An aspartate juts from one of the target's helices, a negative charge right beside a patch of leucines, isoleucine and phenylalanine. The target was a bacterial integrase catalytic domain-containing protein, and the binder was a 63-residue helical minibinder.

Target sequence: MIPGRVSIDARPASVDRRSRFGHWEADSVEGAKGSGGIGTHVERKSRLLLASKLTDKRADTFNQTTYRLFAQIPGKWKKSLTVDNGKEFSLFKGIEKETGMTVYFADPYSPWQRGTNENTNGLIRHYFPKGINWKTVSDQMLATAVDKLNNRPRKCLGYRTPLEVFSKNLGGALGT

Starting binder: QKDYNVLAIIYASKFEKINKISDGEKFYEEEKAKLEKEKTVQAEFALKQLERIFKLFIKRIKQ

That aspartate, Asp147, faced the binder's third helix, while the first helix lay across the hydrophobic patch. Nothing here was measured: every structure and every effect on binding was a computational prediction.

The first variant carried D3E, N5G and R60H, and the predicted result was no change in binding. Glu3 formed a salt bridge with the target's Arg68, and His60 rested against its Lys168 and Leu174. Gly5 gave up the asparagine's packing on target Leu50 and its hydrogen bond to the Ala51 backbone. Gains and losses may have cancelled, and the starting design stayed.

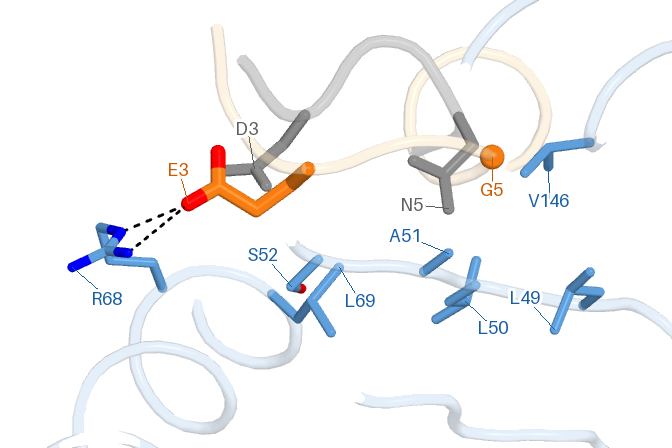
N5G and D3E near target Leu50, Ala51 and Arg68, with old side chains in gray, new ones in orange and target residues in blue. Only one of the repeated predictions is pictured each time, with dashes for its possible hydrogen bonds; only those that persist from model to model count as bonds in the text.

The binder was next altered by V6F, and its predicted grip loosened. Phenylalanine lay against the same target residues as valine, Leu50 and Leu69, so the extra bulk found no new partner. The ring may have been too large for this spot.

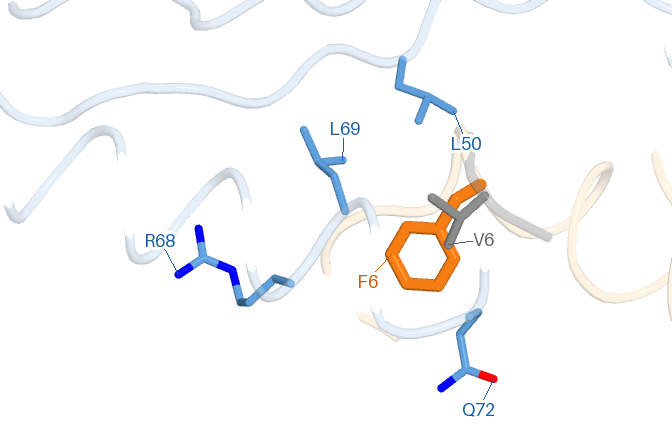
V6F beside target Leu50, Leu69 and Gln72.

The model said E16L with K48Q weakened the interface. Leu16 still touched the target's Leu170 but could not keep the salt bridge to Lys76, and Gln48 only grazed Asp147, with which the lysine had paired. Either mutation could have been responsible, and neither was kept.

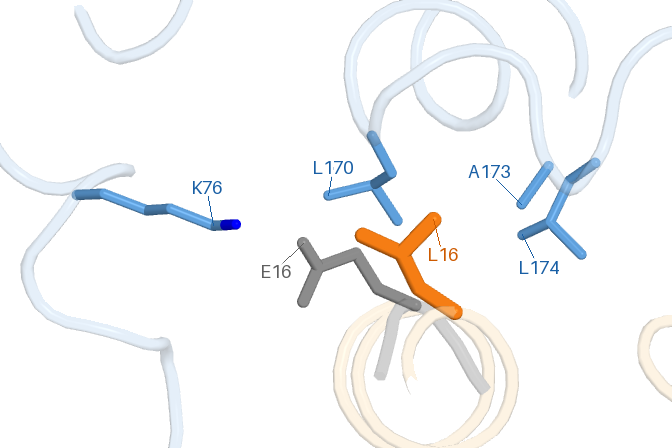
E16L with target Lys76, Leu170, Ala173 and Leu174.

With N5P and R52K applied, predicted binding was reduced. The binder's Lys52 kept the arginine's contacts with target Asp147, Asn151 and Leu163. Pro5 stayed against Leu50 but lost the hydrogen bond to Ala51. I suspected the proline, which lacks a backbone NH and can distort a helix.

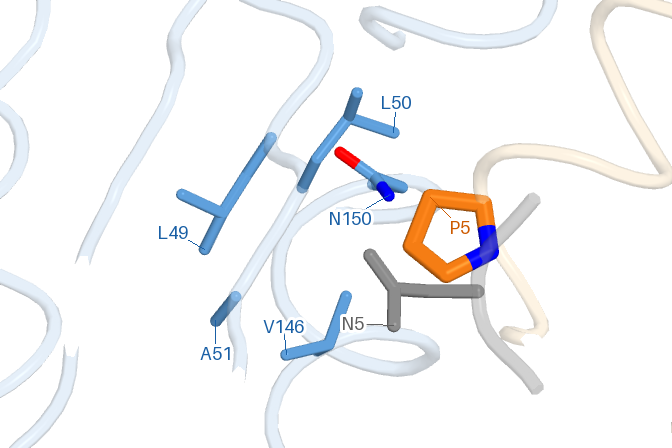
N5P next to target Leu50 and Ala51.

With D3K, the binder was predicted to grip about the same. Asp3, in a loop, had only brushed the target's Arg68, Leu69 and Gln72, and lysine made no lasting contact, so there was probably little to lose. The binder's Glu16 also let go of target Lys76 without apparent cost. The starting design remained the best so far.

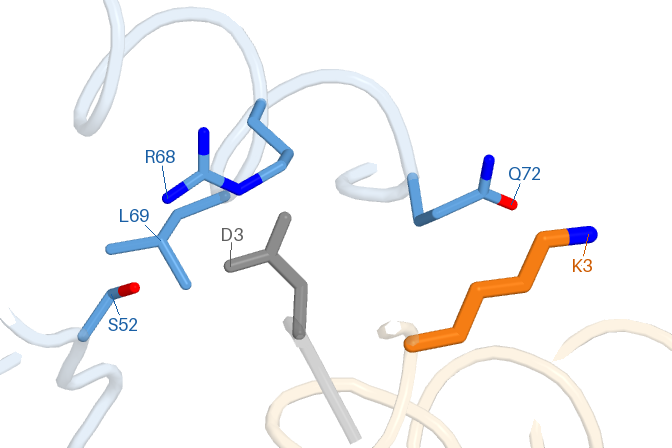
D3K near target Arg68, Leu69 and Gln72.

When the binder took on Q49E, the result was a predicted loss of binding. Gln49 had hydrogen-bonded to the target's Asp147, whereas glutamate put a second negative charge beside it. Repulsion was the likely cause, since the two side chains are almost the same shape.

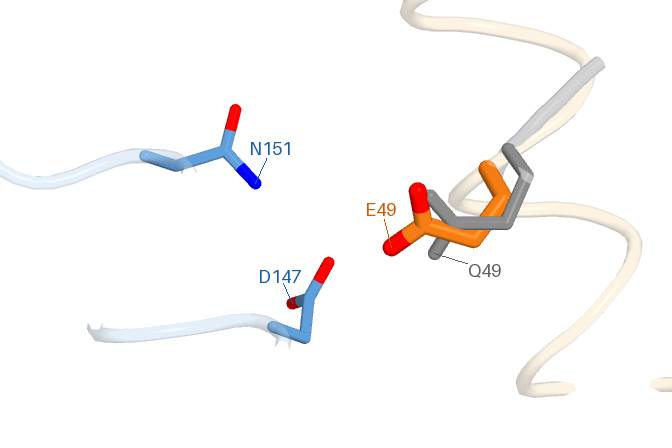
Q49E with target Asp147 and Asn151.

The binder was altered by I9H, V41S and L56F, and its predicted grip loosened drastically. The model could not place it reliably, leaving only the old contacts to go on. Ile9 had nestled among the target's Leu48, Leu50, Ile73, Trp77 and Phe166, Val41 had touched Gln140, and Leu56 had met Glu164 and Ser167. A polar histidine in that greasy pocket was a plausible culprit, though not an isolated one.

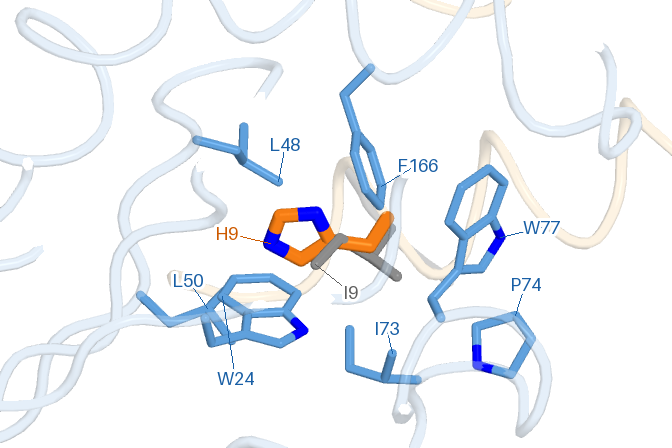
I9H among target Leu48, Leu50, Ile73, Trp77 and Phe166.

According to the model, I9M, K48Y and R52Y together weakened the interface severely. Again no trustworthy binding pose emerged. The tyrosines removed both positive charges that had paired with the target's Asp147, and flexible methionine replaced the branched isoleucine in the pocket. Both parts of the interface changed at once, so the blame could not be divided.

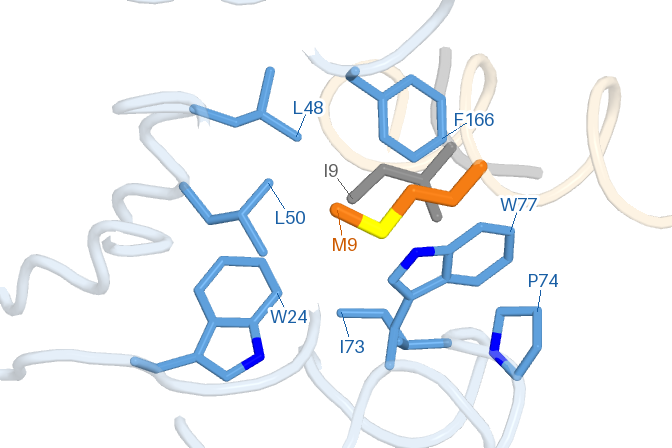
I9M with target Leu48, Leu50, Ile73 and Phe166.

With Y4W applied, predicted binding was enhanced. Tryptophan lay on the target's Gln140 and Ala143, as tyrosine had, and its broader ring probably covered that helix surface better. A few contacts elsewhere slipped, including that of binder Ile9 with target Trp77, but this became the best design so far.

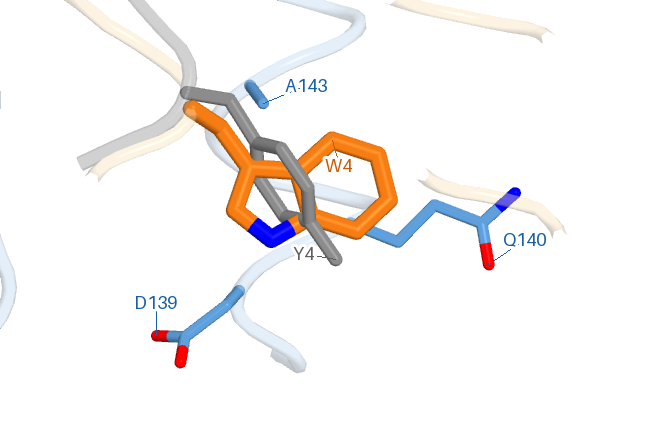
Y4W against target Asp139, Gln140 and Ala143.

With N5A and E16A added, the binder was predicted to grip better, and both were carried forward. Ala5 lost the hydrogen bond to target Ala51 and only skimmed its surroundings, while Ala16 kept a contact with Leu170. The contacts did not explain the gain. Alanine favors helices, so a steadier first helix was one possibility.

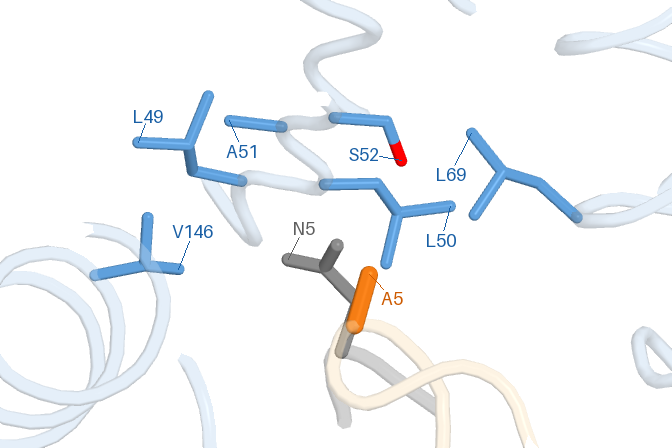
N5A near target Leu50, Ala51, Ser52 and Leu69.

Giving the binder V6N, I9N and I10H brought a large predicted loss of binding, with no dependable pose. Val6 had lain on the target's Leu69 and Gln72, Ile9 in the pocket, and Ile10 on Gln72. Making this whole stripe polar probably asked it to shed water without finding enough hydrogen-bond partners in return.

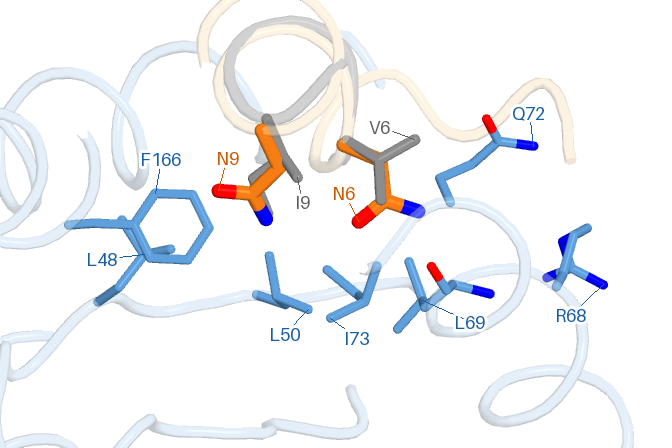
I9N and V6N, laid onto the earlier design's pose, near target Leu48, Leu50, Leu69, Ile73 and Phe166.

The binder was then altered by K2I, Q42K and R52K, and its predicted grip tightened. Ile2 grazed the target's Gln72, Lys42 made no persistent contact, and Lys52 held the salt bridge to Asp147 while leaving Asn151. Elsewhere, binder Asp3 gained a hydrogen bond to target Ser52 and packing on Leu69, and binder Gln49 lost its hydrogen bond to Asp147. No single mutation could take the credit, and all three entered the best design so far.

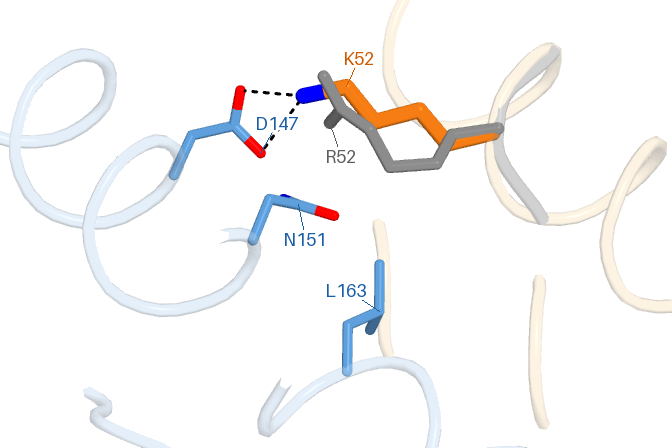
R52K with target Asp147, Asn151 and Leu163.

The model said Q49N greatly weakened the interface. Gln49 had by now been only just touching the target's Asp147, whereas asparagine hydrogen-bonded to Asp147 and Asn151 and packed on Leu163. Meanwhile, binder Asp3 lost its hold on target Ser52 and Arg68. The shorter side chain may have pulled the binder out of position, but the local contacts alone did not explain the result.

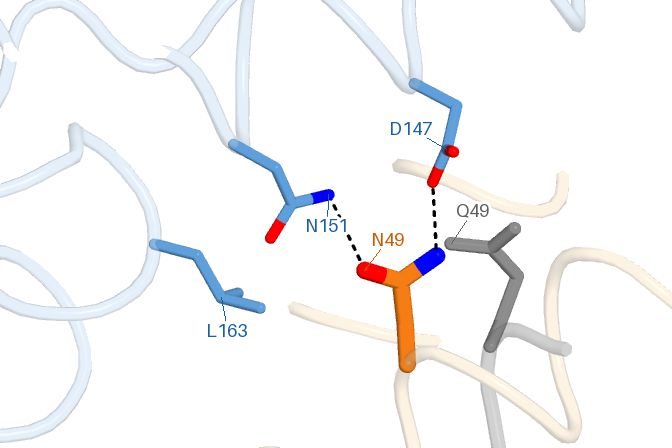
Q49N beside target Asp147, Asn151 and Leu163.

With F45Y and Q49Y applied, predicted binding fell sharply. Phe45 had rested on the target's Ala143 and Asp147, but tyrosine shifted to Thr144 and hydrogen-bonded there. Tyr49 bonded to Asp147 and touched Leu163, while binder Trp4 lost contact with target Asp139. The new polar contacts probably came at the expense of the overall fit.

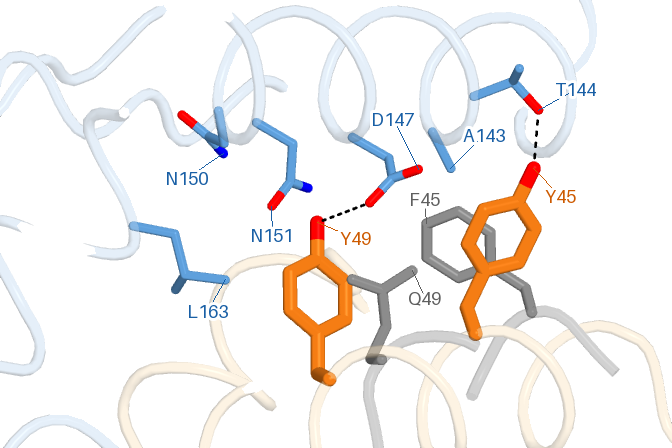
F45Y and Q49Y near target Ala143, Thr144, Asp147 and Leu163.

With V6I, I9V and F45L, the binder was predicted to grip far worse. Ile6 kept the valine's partners, but Val9 no longer reached the target's Leu48 and Leu50, and Leu45 hardly met Ala143. Binder Asp3 lost contacts too. These were conservative swaps, which suggested that size and shape mattered as well as hydrophobicity.

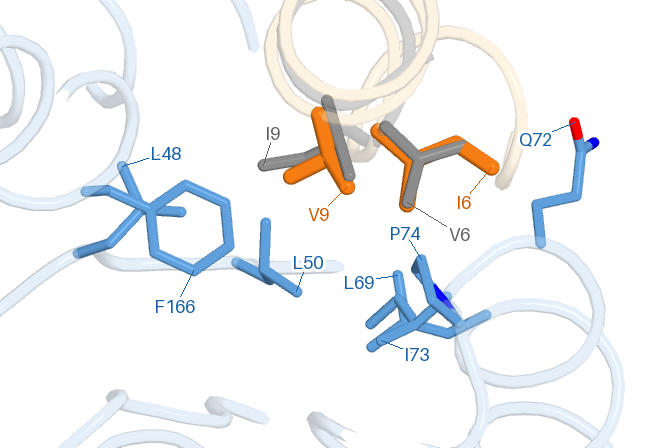
I9V and V6I with target Leu48, Leu50, Leu69, Ile73 and Phe166.

When the binder took on A5Y, I10H and F45E, the result was a steep predicted loss of binding, and no reliable pose was found. Tyrosine added bulk where alanine had skimmed the target's Leu50 and Ala51, and histidine replaced the isoleucine on Gln72. Glutamate put a negative charge in place of a ring that had lain against Asp147. Any of these could have hurt, and none was kept.

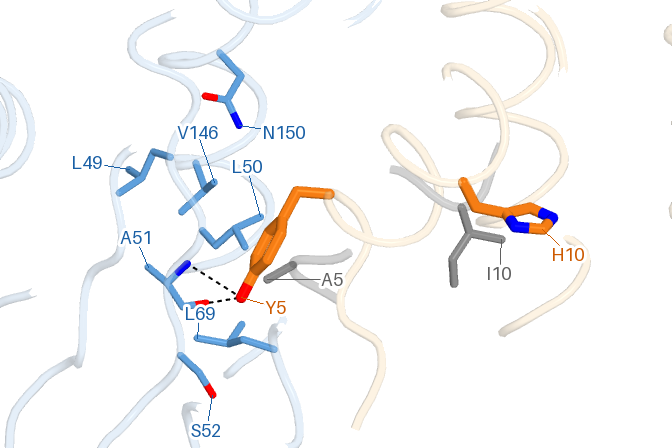
A5Y and I10H, with target residues including Leu50, Ala51 and Leu69.

The best design overall therefore carried K2I, Y4W, N5A, E16A, Q42K and R52K. It was predicted to bind far better than the starting design, with a confidently modelled interface.

Final binder: QIDWAVLAIIYASKFAKINKISDGEKFYEEEKAKLEKEKTVKAEFALKQLEKIFKLFIKRIKQ

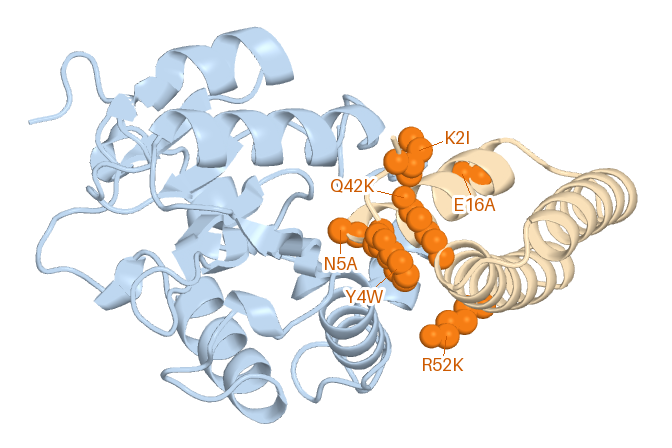
The final complex, with the target in pale blue, the binder in pale orange and side chains that differ from the start as orange spheres.

On the binder's first helix, the predictions favored isoleucine at position 9, filling the target's pocket of Leu48, Leu50, Ile73 and Phe166. Every replacement fared badly, although always alongside other mutations. They also favored tryptophan at 4, over target Asp139, Gln140 and Ala143, and modest hydrophobic side chains at 6 and 10, by Leu69 and Gln72. Alanine sufficed at 5 and 16, and Asp3 ended up paired with target Arg68.

On the third helix, the predictions favored phenylalanine at 45 against target Ala143 and Asp147, a positive charge at 52 to pair with Asp147, and glutamine left in place at 49. Binder Val41, Ile53 and Leu56 completed the face, on target Gln140, Leu163 and Glu164. They argued against acidic side chains near Asp147, a polar or undersized residue in the pocket, a bulky ring at 6 and probably proline at 5. Extra hydrogen bonds around Asp147 did not by themselves bring better predicted binding.